# Reading the interface between a nanobody and GH24670

The starting design is a 126-residue nanobody that sits against the helices of GH24670, a protein from Drosophilinae. Its CDR1 and CDR2 loops meet a helix near the target's N terminus, while CDR3 reaches across to a neighbouring hydrophobic surface.

Target sequence, possibly a single domain: MSRYAYSDLILEAFIEFQRSMTMDEIVEYVAEMSDSSACEVRLQVDNTLTAAWLHGFVERDNDLYSLAQKVKRLPSDSNLAYR

Starting nanobody: QVQLVESGGGLVQAGGSLRLSCAASGNILRFGIVGWYRQTPGSQRELVATIWPTRRFSAGNTNYVDSVKGRFTISGDNAKNTVYLQMSSLKPEDTAVYYCNLNQISLAKLSEYDYWGQGTQVTVSS

Numbering runs sequentially along each chain, with no antibody scheme. Every structure and change in binding described here is computed, not measured.

The binder's F31 rests on target D8 and L11, its W52 and T54 cover target I15, and its R55 forms a salt bridge with target E12. In CDR3, I105, L107 and L110 spread over target residues including L11, A52, F57 and V71. Each step makes substitutions in the incumbent, the best binder so far.

## The N-terminal helix and the hydrophobic surface beside it

What does R to E at position 55, in CDR2, do? The variant is predicted to bind more weakly. The salt bridge to target E12 gives way to a backbone hydrogen bond with target D8, the pose shifts, and CDR3 loses contacts with target S7 and L11. An acid probably sits poorly against this acidic helix face.

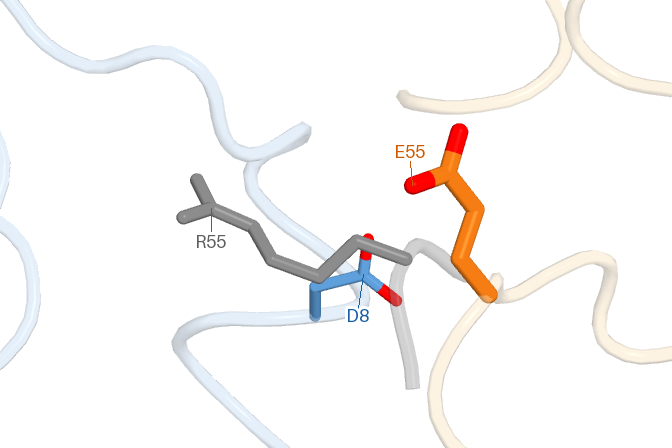
R to E at position 55 near target D8, with the old binder laid onto the new pose, the old side chain gray, the new one orange and the target blue. These views use one predicted model apiece and draw its polar contacts as dashes; only those that persist from model to model count as bonds in the text.

What about F to P at position 31, T to I at position 54 and L to E at position 107? Together they are expected to hurt badly, and no reliable pose emerges. Binder L107 lay against target L11 and F57, where a charge would be costly to bury. That is a plausible cause, though the substitutions cannot be separated.

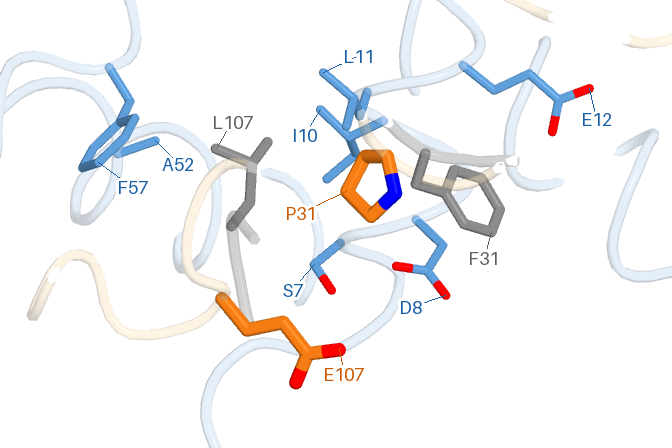
L to E at position 107 and F to P at position 31, laid onto the earlier pose near target D8, L11 and F57.

How does the binder fare with T to S at position 54, R to G at position 56, L to Q at position 110 and S to R at position 111? Predicted binding is far weaker, with no dependable placement. The replaced side chains touched target I15, E16 and the patch around H55 and F57. Both CDR2 and CDR3 are disturbed, so no single culprit stands out.

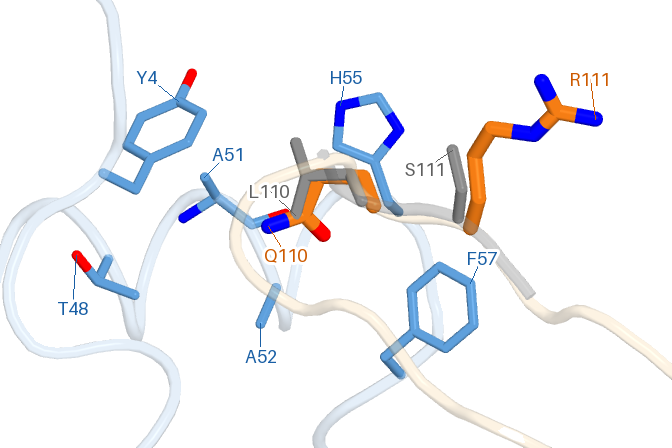
L to Q at position 110 and S to R at position 111, near target A51, A52, H55 and F57.

Now take R to K at position 55, S to R at position 58 and I to K at position 105: what follows? The variant is predicted to bind much more weakly, and its pose is uncertain. Lysine keeps the positive charge that faced target E12, but at binder position 105 it brings a charge to hydrophobic target L11 and V71. The latter looks the likelier problem.

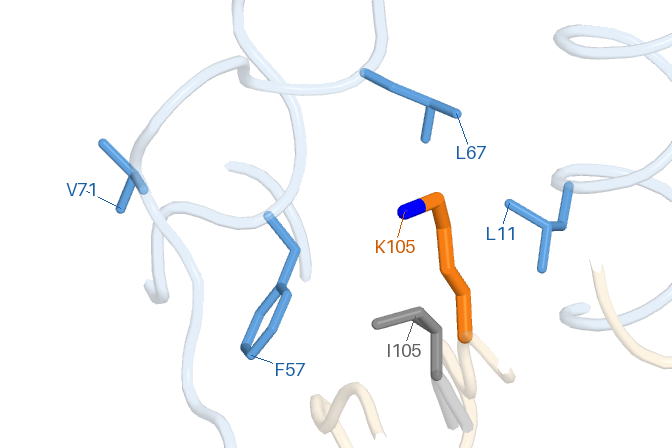
I to K at position 105, near target L11, F57, L67 and V71.

What comes of I to V at position 33, A to L at position 108, E to D at position 112 and D to Q at position 114? Predicted binding is about unchanged. In a shifted pose, binder L108 lies along target Y4, A5 and S7, and binder V33 meets target L74. Meanwhile binder F31 leaves target L11 and binder L110 leaves target Y4, so gains and losses may cancel.

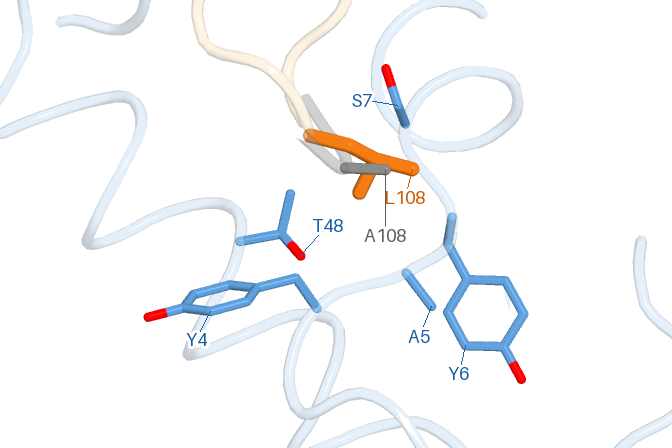
A to L at position 108, near target Y4, A5 and S7.

And R to Y at position 56, L to F at position 107, L to Q at position 110 and S to I at position 111? This set is expected to hurt greatly, leaving no trustworthy pose. It alters the binder's contact with target E16 and much of its cover over target A52 and F57. The result judges the combination and says little about each member.

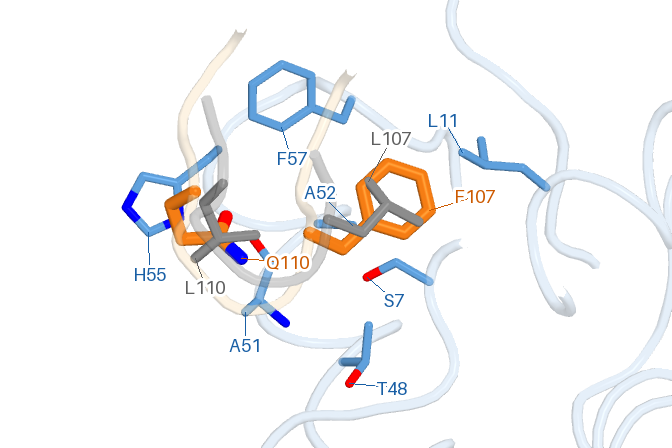
L to F at position 107 and L to Q at position 110, near target L11, A52, H55 and F57.

What does I to R at position 105 do alone? The binder is predicted to bind far more weakly and cannot be placed with confidence. Isoleucine fitted against target L11 and V71, whereas arginine is long and charged. This supports the suspicion about lysine here: the site seems to need a nonpolar side chain.

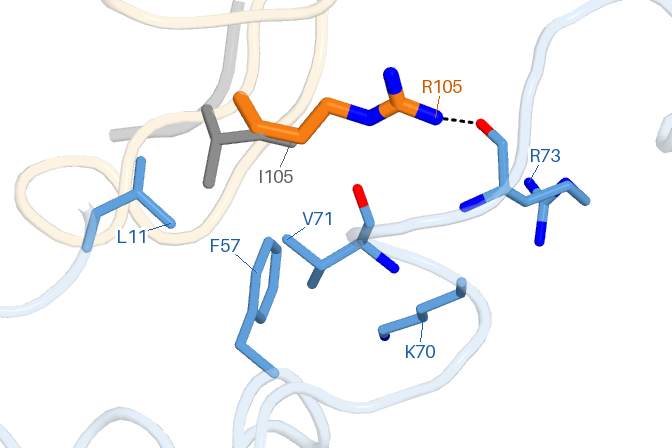
I to R at position 105, near target L11, F57, V71 and R73.

## The edge of CDR2

How does R to H at position 56 compare? Predicted binding stays level. Histidine gives up the arginine's contact with target E16, but binder T54 now touches that residue. The arginine appears dispensable in this pose.

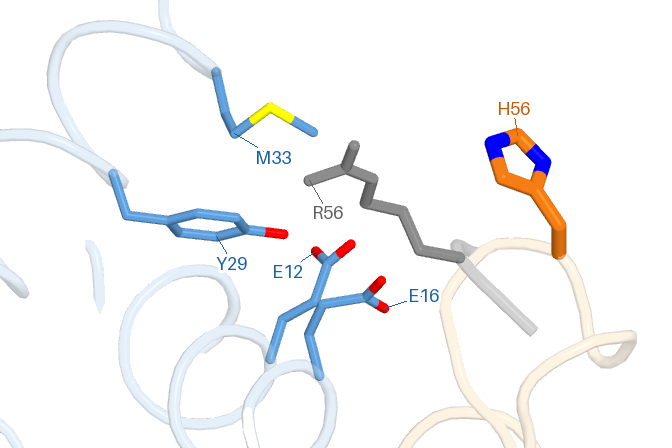
R to H at position 56, near target E12 and E16.

What happens with S to N at position 58? No real change in binding is expected. Neither side chain holds a lasting contact with the target, which probably explains the indifference. Elsewhere, binder E112 gains a salt bridge to target R73, while binder R55 lies less closely against target E12.

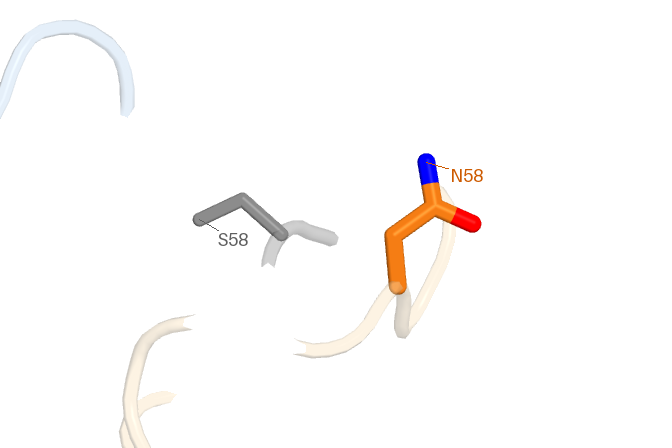
S to N at position 58, with the old binder laid onto the new pose and no target residue close enough to draw.

## CDR1, CDR3 and the stretch around target R73

What is the effect of I to L at position 33, in CDR1? It is predicted to bind more tightly and becomes the incumbent. Isoleucine grazed target R73, and leucine grazes V71 as well. Binder L107 gains target I10, but CDR3 loses contacts with target Y4 and S7, including a hydrogen bond. These contacts do not clearly explain the result.

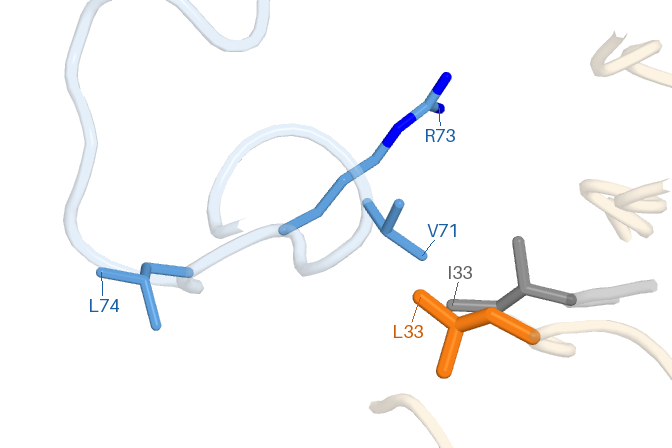
I to L at position 33, near target V71, R73 and L74.

What do L to Q at position 110, S to A at position 111 and E to D at position 112 bring? They are expected to help, and all are carried forward. Where binder E112 only brushed target F57, D112 rests on it and forms salt bridges with target R73 and R83. Binder Q110 keeps target A51, H55 and F57 but releases A52, which binder L107 picks up along with a backbone hydrogen bond to target S7.

The salt bridges are an attractive explanation, but aspartate was also part of an earlier neutral set, and nothing isolates it. Glutamine at 110, present in two poorly ranked sets, is evidently tolerable in this company.

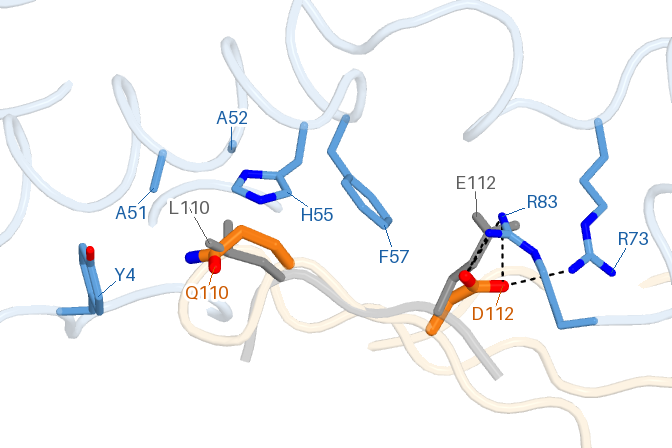
L to Q at position 110 and E to D at position 112, near target H55, F57, R73 and R83.

Where do F to P at position 31, P to A at position 53, L to F at position 107 and Q to L at position 110 lead? The variant is predicted to bind more tightly and takes over as incumbent. The pose shifts, and binder F107 gives up target S7 but adds T48 while keeping I10, L11, A52, F57 and V58. An aromatic ring plausibly fills this hydrophobic pocket well.

Binder P31 touches target Y4, D8 and L11, where phenylalanine had retained only D8. The restored L110 lies on target A51 and H55, and binder A53 stays clear of the target. Credit belongs to the group, especially as P31 and F107 each appeared earlier in a set expected to hurt.

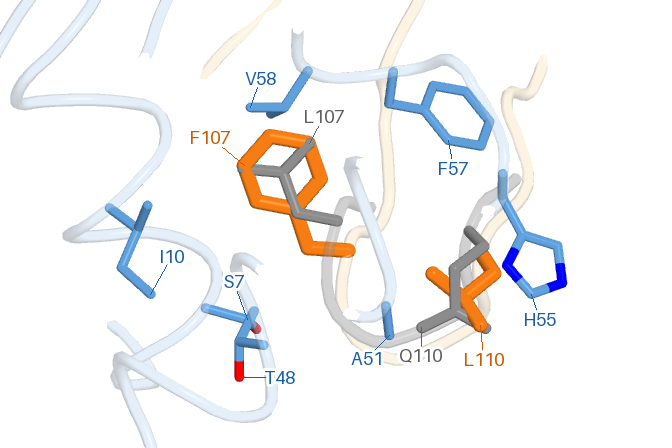
L to F at position 107 and Q to L at position 110, near target I10, T48, H55, F57 and V58.

What does L to V at position 33 do here? It is expected to hurt. In the incumbent, leucine spans target K72 and R73, but the shorter valine reaches only R73. Binder R30 also loses packing against target D8, and framework L47 leaves target R73. Reach may matter in this pose.

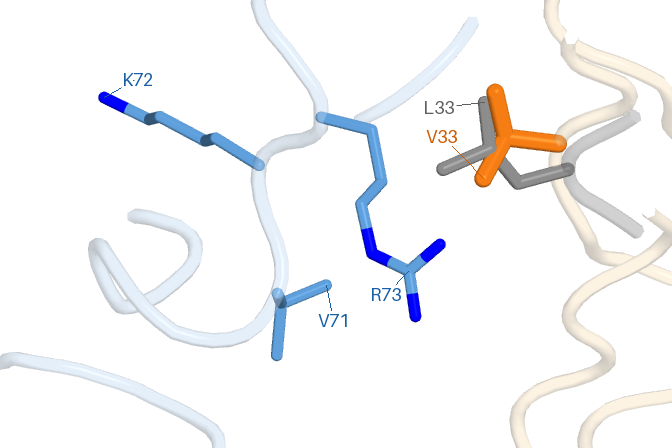
L to V at position 33, near target V71, K72 and R73.

What about F to H at position 107? Predicted binding weakens sharply, and no credible pose remains. Histidine keeps a ring but offers polar nitrogens to the pocket lined by target I10, L11, F57 and V58. Hydrophobicity seems to count for more than ring shape.

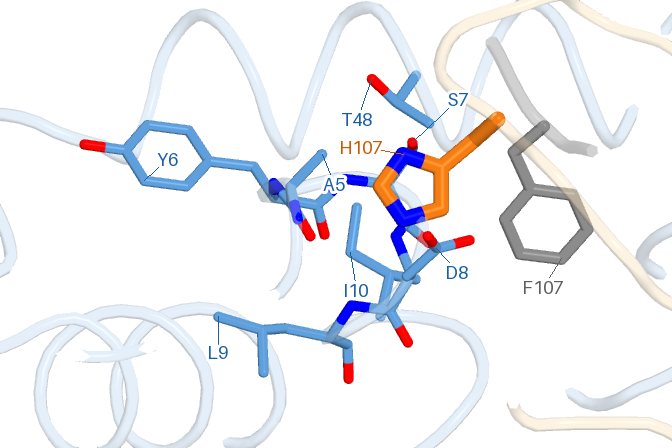
F to H at position 107, laid onto the earlier pose near target S7, I10 and T48.

How does L to F at position 33 fare? The binder is predicted to bind more weakly. Phenylalanine keeps target K72 but trades R73 for L74, and framework Y37 and L47 lose their contacts with target R73. The ring may crowd that arginine, suggesting that leucine's size and shape suit the site.

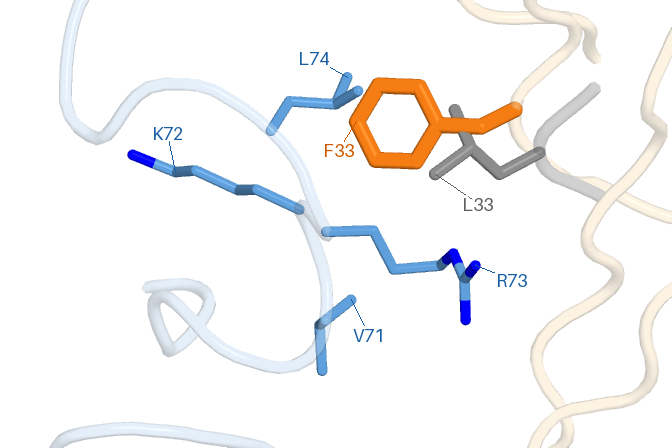
L to F at position 33, near target K72, R73 and L74.

And D to H at position 112? This substitution is expected to hurt a great deal. The salt bridge to target R73 disappears, and histidine merely skims target L74. The pose shifts, and binder R30 loses its own salt bridge to target D8. The acid therefore seems to anchor the whole arrangement.

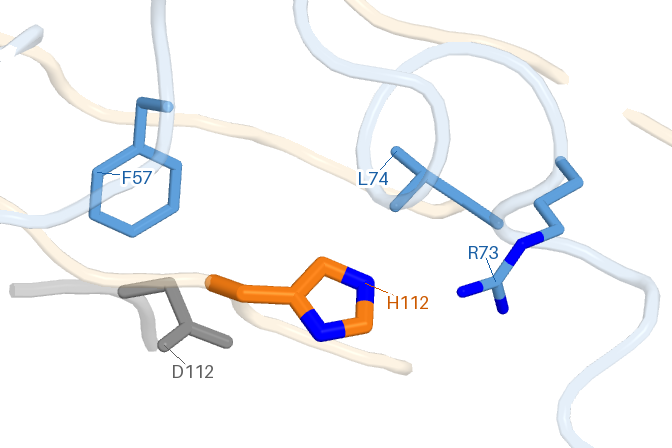
D to H at position 112, near target F57, R73 and L74.

## Across the three loops

What follows from T to S at position 50, at the base of CDR2? Predicted binding is much the same. Without threonine's methyl group, the contact with target L74 lapses, as do those of binder L33 with target K72 and binder Y37 with target R73. These contacts alone do not account for the unchanged result.

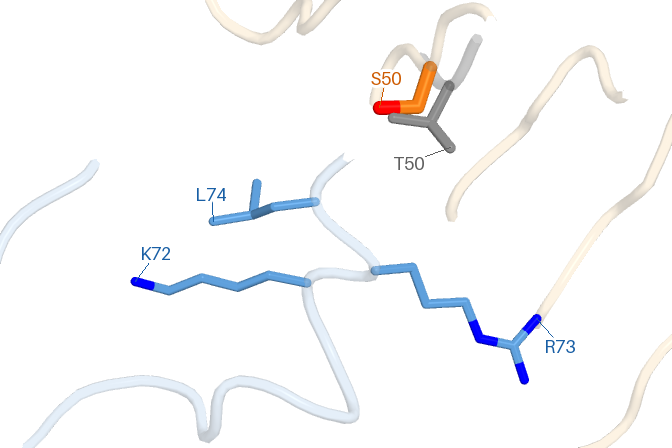
T to S at position 50, near target K72, R73 and L74.

What do T to G at position 54, R to F at position 55, R to K at position 56 and F to M at position 107 do together? The variant is predicted to bind more weakly. Binder F55 spreads over target Y4, D8, L9 and E12, but the salt bridges to target E12 and E16 are gone, and binder G54 scarcely reaches target I15. Binder M107 keeps target I10, A52 and V58 while losing L11, T48 and F57. Lost charge pairing and a less filled pocket could both contribute.

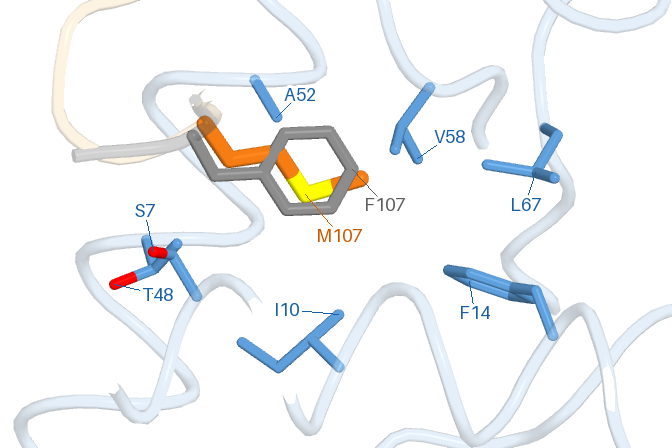
F to M at position 107, near target I10, T48, A52 and V58.

What comes of L to V at position 29, N to H at position 103, I to V at position 105 and D to E at position 114? No appreciable change in binding is predicted, so the incumbent stays. Binder V105 still meets target F57 and V71, binder E114 preserves the salt bridge to target R73, and binder H103 adds a hydrogen bond to it. Binder V29 gives up only faint contacts. The main chemistry is conserved, which probably explains the tolerance.

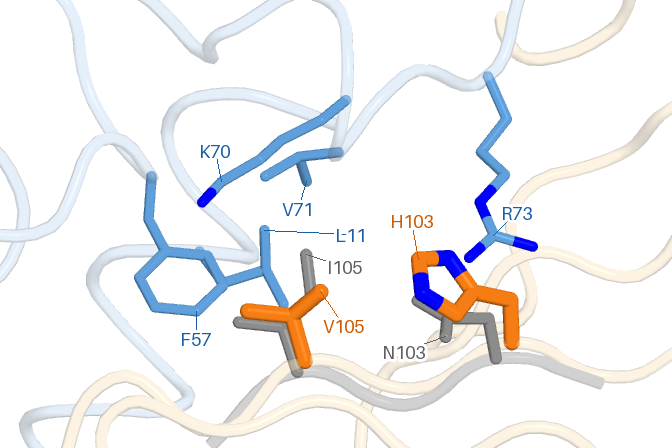
I to V at position 105 and N to H at position 103, near target F57, V71 and R73.

## What this target wants

The best design differs from the start by carrying P31, L33, A53, F107, A111 and D112. It is predicted to bind far more tightly, with a confidently modelled interface.

Its sequence: QVQLVESGGGLVQAGGSLRLSCAASGNILRPGLVGWYRQTPGSQRELVATIWATRRFSAGNTNYVDSVKGRFTISGDNAKNTVYLQMSSLKPEDTAVYYCNLNQISFAKLADYDYWGQGTQVTVSS

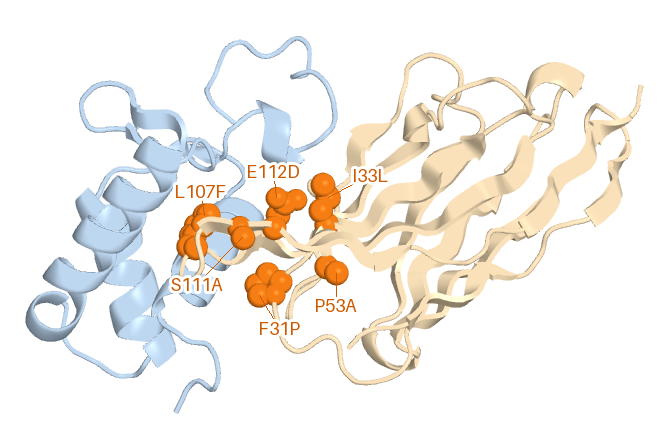
The final complex, with the target pale blue, the binder pale orange and side chains that differ from the start as orange spheres.

The predictions favor a hydrophobic centre. Binder position 107 does best in a design with phenylalanine filling the pocket of target I10, L11, A52, F57 and V58. Position 105 suits isoleucine, or apparently valine, against target F57 and V71, while binder W52, never varied, covers target I15 and L67. At binder position 33, leucine is preferred beside target K72 and R73.

Around that centre, they favor complementary charges: acids at binder positions 112 and 114 facing target R73, and arginines at 30 and 55 facing target D8 and E12. Binder positions 50, 56 and 58 look more forgiving in the poses where they were changed alone.

The predictions argue against a positive charge at binder position 105, a polar side chain at 107, an acid at 55, valine or phenylalanine in place of L33, and loss of the acid at 112.